# Interface edits to a minibinder against a UPF0175 family protein

The target is a UPF0175 family protein from Bacteroidota.

Target sequence: MKKVVIELPEDYNISESEAVIAMAAQLFEMGKLSLGQAAQLAGYEKRDFIEILSSYGVSVFNYLAEDVDNDLKSADLNNI

Starting minibinder, the first template: SSPREQAERFDELLLQWVRGEIDDVADYRRAFRALFDDFVRDRGLSPERMQPTFERLFADRAALRN

The predicted pose of the binder on its target:
Amino acid sequence: MKKVVIELPEDYNISESEAVIAMAAQLFEMGKLSLGQAAQLAGYEKRDFIEILSSYGVSVFNYLAEDVDNDLKSADLNNI
Amino acid sequence: SSPREQAERFDELLLQWVRGEIDDVADYRRAFRALFDDFVRDRGLSPERMQPTFERLFADRAALRN
């Protein structure tokens, strides 16, 4: 189990919950976490986390584009 | 369409599905098909050749509502 401890000055207008959600959303956008992993880290079901990502302006589409690119490589090889 | 505009359309459709604004999975599949075909054609590829990819990506998205 990895542990991260962050102390936030009281005059920062950031709740503990907001900090965790922002970290999960960013790690998802970076491709470091799957949708399920990021949702679990933030403490949400996947379908609720998709709503949260939308509110943060984070796209789920990047995952789709990568899948298509990988399959294009396979399709090209098969199409000789 | 630009890559960002396509991403927005896919994301918006997924939200409609997850929220239950689209009740029928067949309606979701049809809308997803239209976006997917445009996406693939913009890359100079045949939707017919990308059918296995469509099936996998759609199934993954359809399951997110559960």

All structures and outcomes here are computed predictions, and none has been confirmed by experiment.

## Round 1: A7→W, R43→H, M50→R, L57→Y

With A7→W, R43→H, M50→R and L57→Y, the design is predicted to bind worse, so the template stays. In the template, binder A7 rests against target F61, M50 against target L72, and L57 against target L64 and D67, while R43 grazes target D69. The variant cannot be placed reliably. Added bulk or charge may disturb this largely nonpolar packing, but no single edit can be blamed.

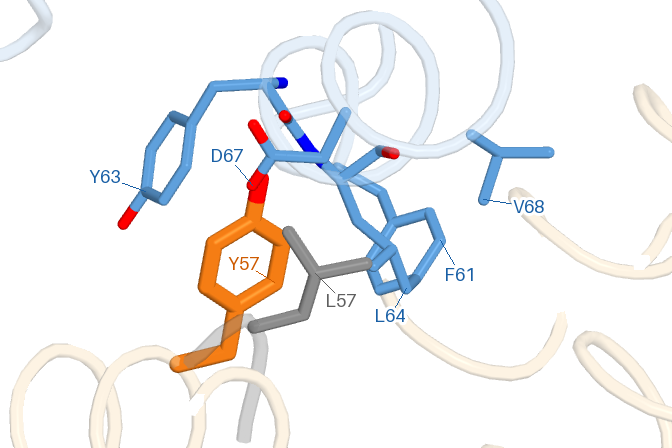
Binder L57→Y, with the old side chain gray, the new one orange, and target F61, Y63, L64, D67 and V68 blue. Throughout, dashed lines are the polar contacts of just the one model drawn; the text counts only contacts that most of the models share.

## Round 2: R49→E

R49→E leaves predicted binding essentially unchanged and is not kept. Binder R49, on helix 3, only brushes target N79, and the glutamate finds no lasting partner, which may explain why reversing the charge matters so little.

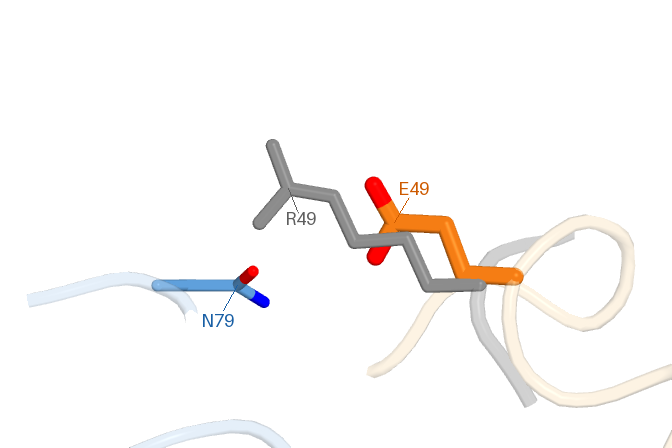
Binder R49→E beside target N79.

## Round 3: Q6→G, F39→R, R49→E

The combination of Q6→G, F39→R and R49→E is inferior by the score and is dropped. Its binding mode is uncertain. Since R49→E alone is neutral, suspicion falls on the other edits. Arginine puts a charge where binder F39, on helix 2, meets hydrophobic target F61, A65 and V68. Binder Q6 hardly reaches target F61, but glycine could destabilize helix 1.

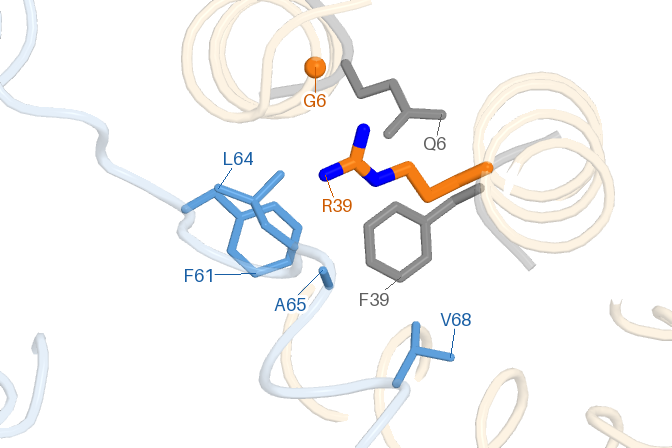
Binder F39→R and Q6→G with target F61, L64, A65 and V68.

## Round 4: F39→R, L57→Q, D60→E, L64→V

After F39→R, L57→Q, D60→E and L64→V, predicted binding is reduced and the template stands. No dependable complex emerges. Two of the binder's packing residues turn polar, and its L64, which lies against target L35, K46 and I50, is shortened. Binder D60 has no stable contact to lose, so poorer packing is a plausible cause.

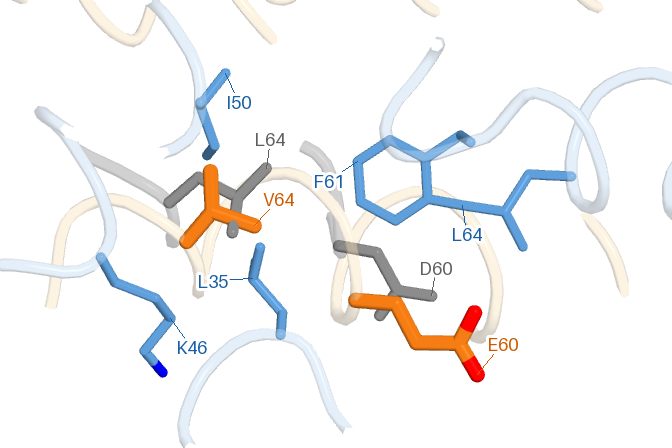
Binder L64→V and D60→E with target L35, K46, I50, F61 and L64.

## Round 5: D11→M, T53→R, L57→N, R65→Y

The variant carrying D11→M, T53→R, L57→N and R65→Y is predicted to bind worse and is discarded. In the template, binder D11 hydrogen-bonds to target S59 and the backbone of target V60 and F61, T53 bonds to target D71, and the R65 backbone bonds to target R47. Methionine cannot reproduce the aspartate's network, although four edits and an unsettled placement leave the cause open.

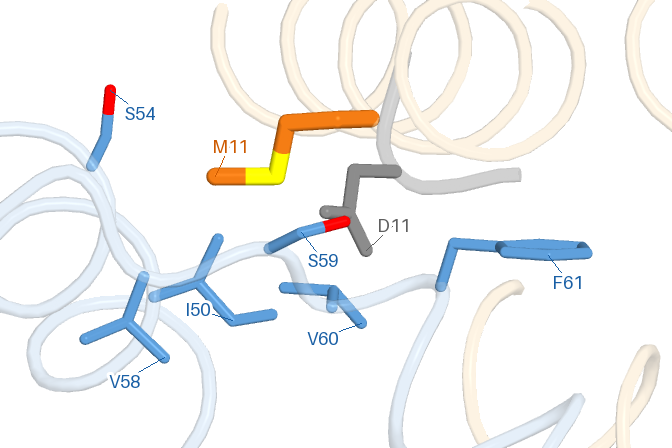
Binder D11→M with target I50, S54, V58, S59, V60 and F61.

## Round 6: R19→N

R19→N reduces predicted binding, so arginine is retained. Binder R19, on helix 1, forms a salt bridge with target E51. Asparagine is shorter and neutral, and the variant has no well-defined position on the target, suggesting that this charge pair helps anchor the helix.

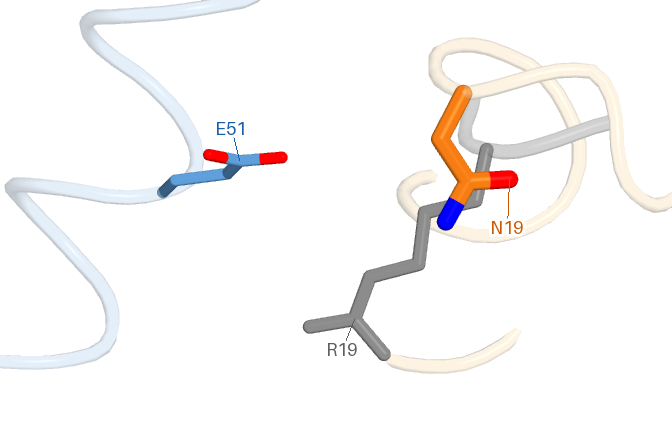
Binder R19→N beside target E51.

## Round 7: F10→L, L15→Q, L45→F, R65→V

Together, F10→L, L15→Q, L45→F and R65→V are inferior by the score and are not adopted. In the template, binder F10 contacts target F61 and L64, L15 covers target I50, E51 and S54, and loop residue L45 meets target L72. Glutamine may suit the surface around target I50 poorly, but the modelled complex is too uncertain to tell.

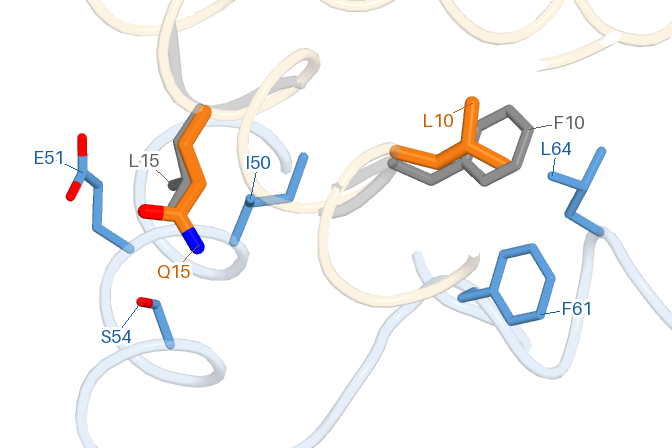
Binder F10→L and L15→Q, overlaid on the template's pose, with target I50, E51, S54, F61 and L64.

## Round 8: V18→L, R49→E, R61→F

With V18→L, R49→E and R61→F, the design is predicted to bind better and becomes the template. Binder L18 keeps valine's contact with target R47, adds a backbone hydrogen bond to it and reaches target I50. Binder position 61 trades target L64 for target V60 and F61, while E49 stays unengaged.

Elsewhere, binder L14 and F32 now meet target F61, and R43 pairs with target D69. Binder F39 loses target F61, and L57 loses target L64. Fuller hydrophobic coverage probably explains the gain, though the shares of V18→L and R61→F cannot be separated.

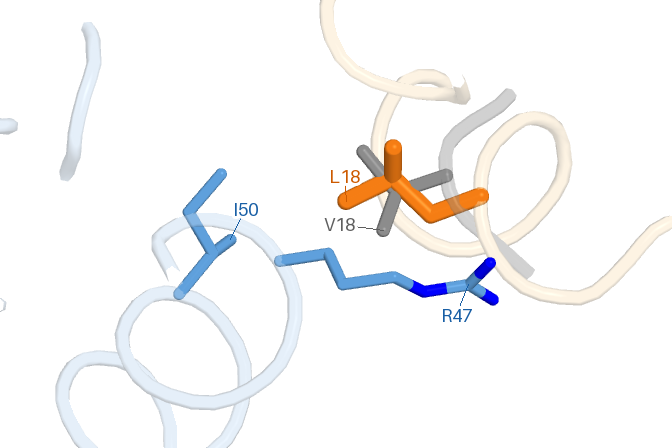
Binder V18→L with target R47 and I50.

## Round 9: D11→I, L14→I, R19→K

D11→I, L14→I and R19→K sharply reduce predicted binding, and the template holds. The variant lacks a trustworthy placement. Isoleucine cannot make binder D11's hydrogen bonds to target S59 and V60. The other edits look conservative, yet could disturb binder L14's fit against target I50, V60 and F61, and the salt bridge to target E51.

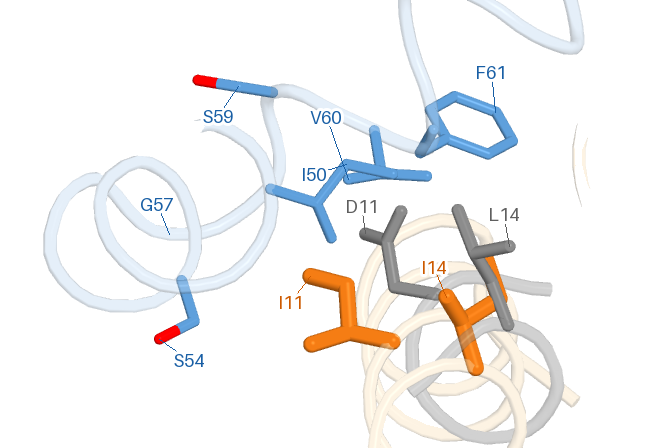
Binder D11→I and L14→I with target I50, S54, G57, S59, V60 and F61.

## Round 10: F10→L

F10→L alone is superior by the score and is carried forward. Leucine keeps the contact with target F61 and gives up target L64. Binder F61 gains target I80 and R43 gains target V68, while the R43 salt bridge, M50's contact with target V68 and T53's hydrogen bond to target D71 disappear. The smaller side chain may let the helices settle more favorably. As round 7 shows, a losing group can contain an edit that helps in another setting.

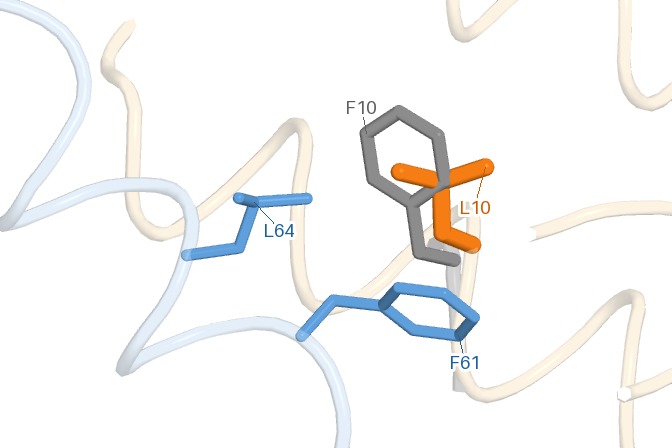
Binder F10→L with target F61 and L64.

## Round 11: F61→Q

The binder with F61→Q is predicted to bind worse and is set aside. The phenylalanine ring spans target V60, F61 and I80, whereas glutamine merely skims target F61 and L77. Binder R65 also loses its backbone hydrogen bond to target R47. A polar amide appears ill suited to this hydrophobic patch.

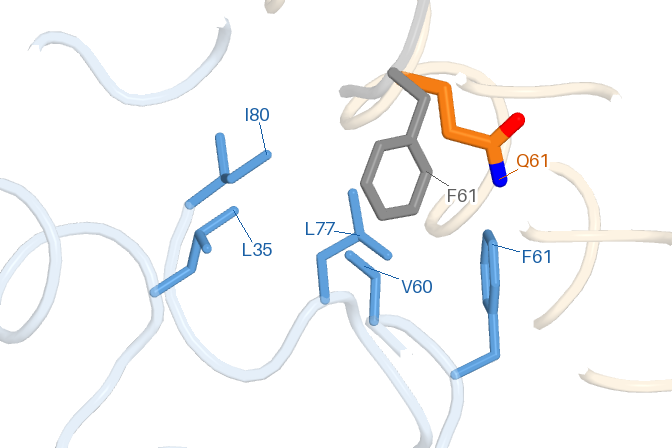
Binder F61→Q with target L35, V60, F61, L77 and I80.

## Round 12: E21→Q

E21→Q is about equal by the score, and the template is unchanged. Neither side chain at this binder loop position makes a persistent target contact. A new hydrogen bond from binder R56 to the backbone of target A75 brings no evident benefit.

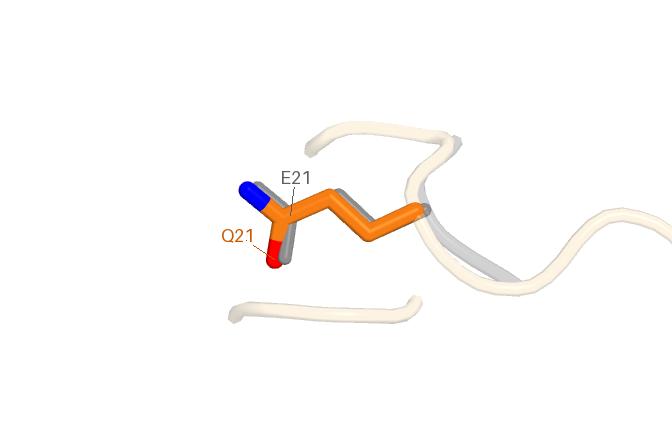
Binder E21→Q, with no target residue near enough to show.

## Round 13: E8→R, F39→Q, L45→Q, D60→E

With E8→R, F39→Q, L45→Q and D60→E, predicted binding is improved, and all four enter the template. Binder D60 only grazes target I80, but the longer glutamate forms a salt bridge with target K46. Binder Q39 keeps target L64 while shedding A65 and V68, and Q45 exchanges packing against target L72 for a glancing contact with target D71. Binder R43 loses target V68, and position 8 remains unengaged. The salt bridge may outweigh the lost packing, but no variant isolates it, and D60→E does not rescue round 4.

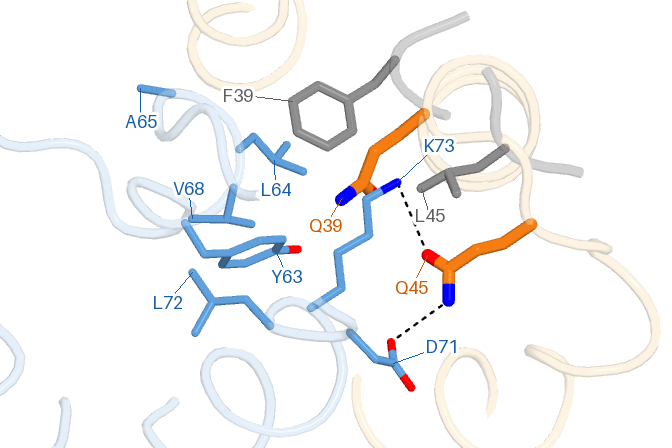
Binder F39→Q and L45→Q with target Y63, L64, A65, V68, D71, L72 and K73.

## Round 14: F61→S

Binder F61→S is far inferior by the score and is rejected. Serine retains target F61 but loses target V60 and I80. The binder shifts, its L15 gaining target I50 and its M50 target Y63, while its A7 leaves target F61. Serine is probably too small and polar to fill the ring's space.

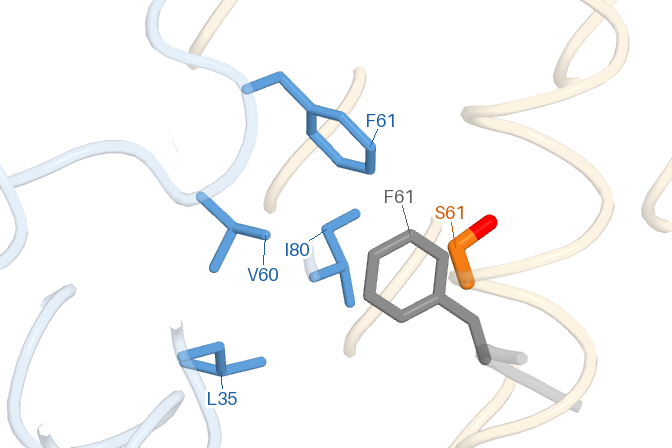
Binder F61→S with target L35, V60, F61 and I80.

## Round 15: R43→K, E60→A, R65→Q

R43→K, E60→A and R65→Q reduce predicted binding and are not kept. Binder K43 gains a hydrogen bond to the backbone of target N70 and contact with target L72, and Q65 preserves the backbone bond to target R47. However, alanine removes the salt bridge to target K46, and binder L57 loses target I80. These losses plausibly outweigh the new contacts, including several made elsewhere.

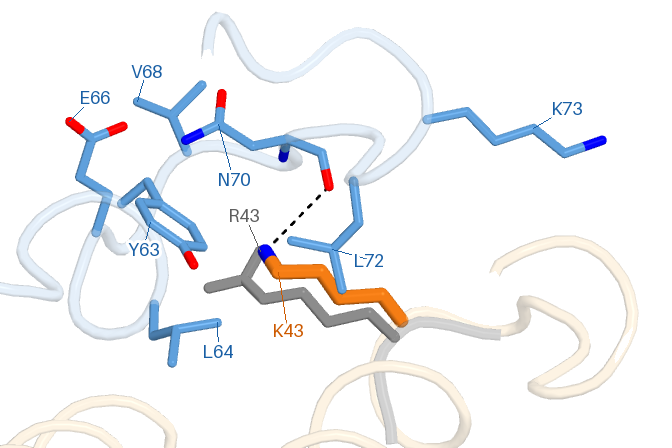
Binder R43→K with target Y63, L64, E66, V68, N70, L72 and K73.

## Round 16: L10→I

With L10→I, the design is predicted to bind much worse, so leucine stays. Isoleucine still touches target F61, but binder A7 and L14 both lose that ring. Branching next to the backbone may disrupt how helix 1 fits around it.

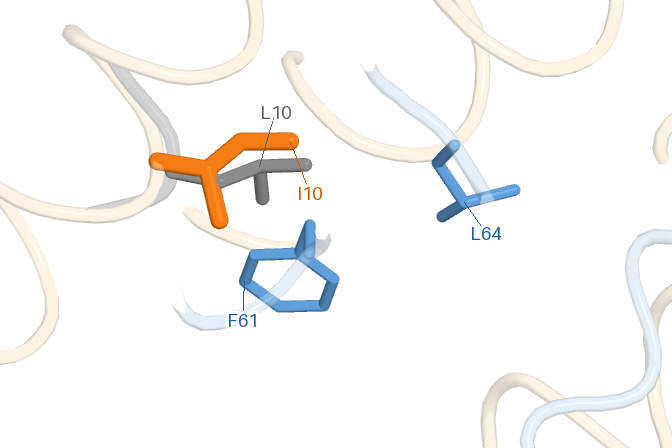
Binder L10→I with target F61 and L64.

## The final design and what the predictions favor

The best design is the round 13 template, which is predicted to bind far better than the start and has a confidently modelled interface. It carries E8→R, F10→L, V18→L, F39→Q, L45→Q, R49→E, D60→E and R61→F.

Final sequence: SSPREQARRLDELLLQWLRGEIDDVADYRRAFRALFDDQVRDRGQSPEEMQPTFERLFAEFAALRN

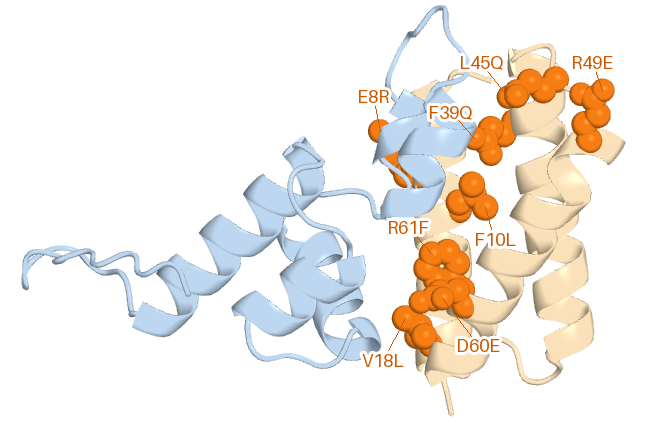
The final complex, with the target pale blue, the binder pale orange and side chains that differ from the start as orange spheres.

The predictions favor a closely fitted hydrophobic face over target I50, V60, F61 and I80, supplied by binder A7, L10, L14, L18, F32, L57 and F61. Single edits give the clearest evidence: binder position 10 prefers leucine to phenylalanine or isoleucine, and position 61 prefers an aromatic ring to glutamine or serine.

Around this face, they favor polar anchors: binder R19 for target E51 and, on evidence from grouped edits, binder D11 for target S59 and the V60 backbone, and binder E60 for target K46. Binder positions 21 and 49 appear tolerant. The predictions argue against removing these anchors, placing a polar residue at binder position 61, or treating leucine and isoleucine as interchangeable beside target F61.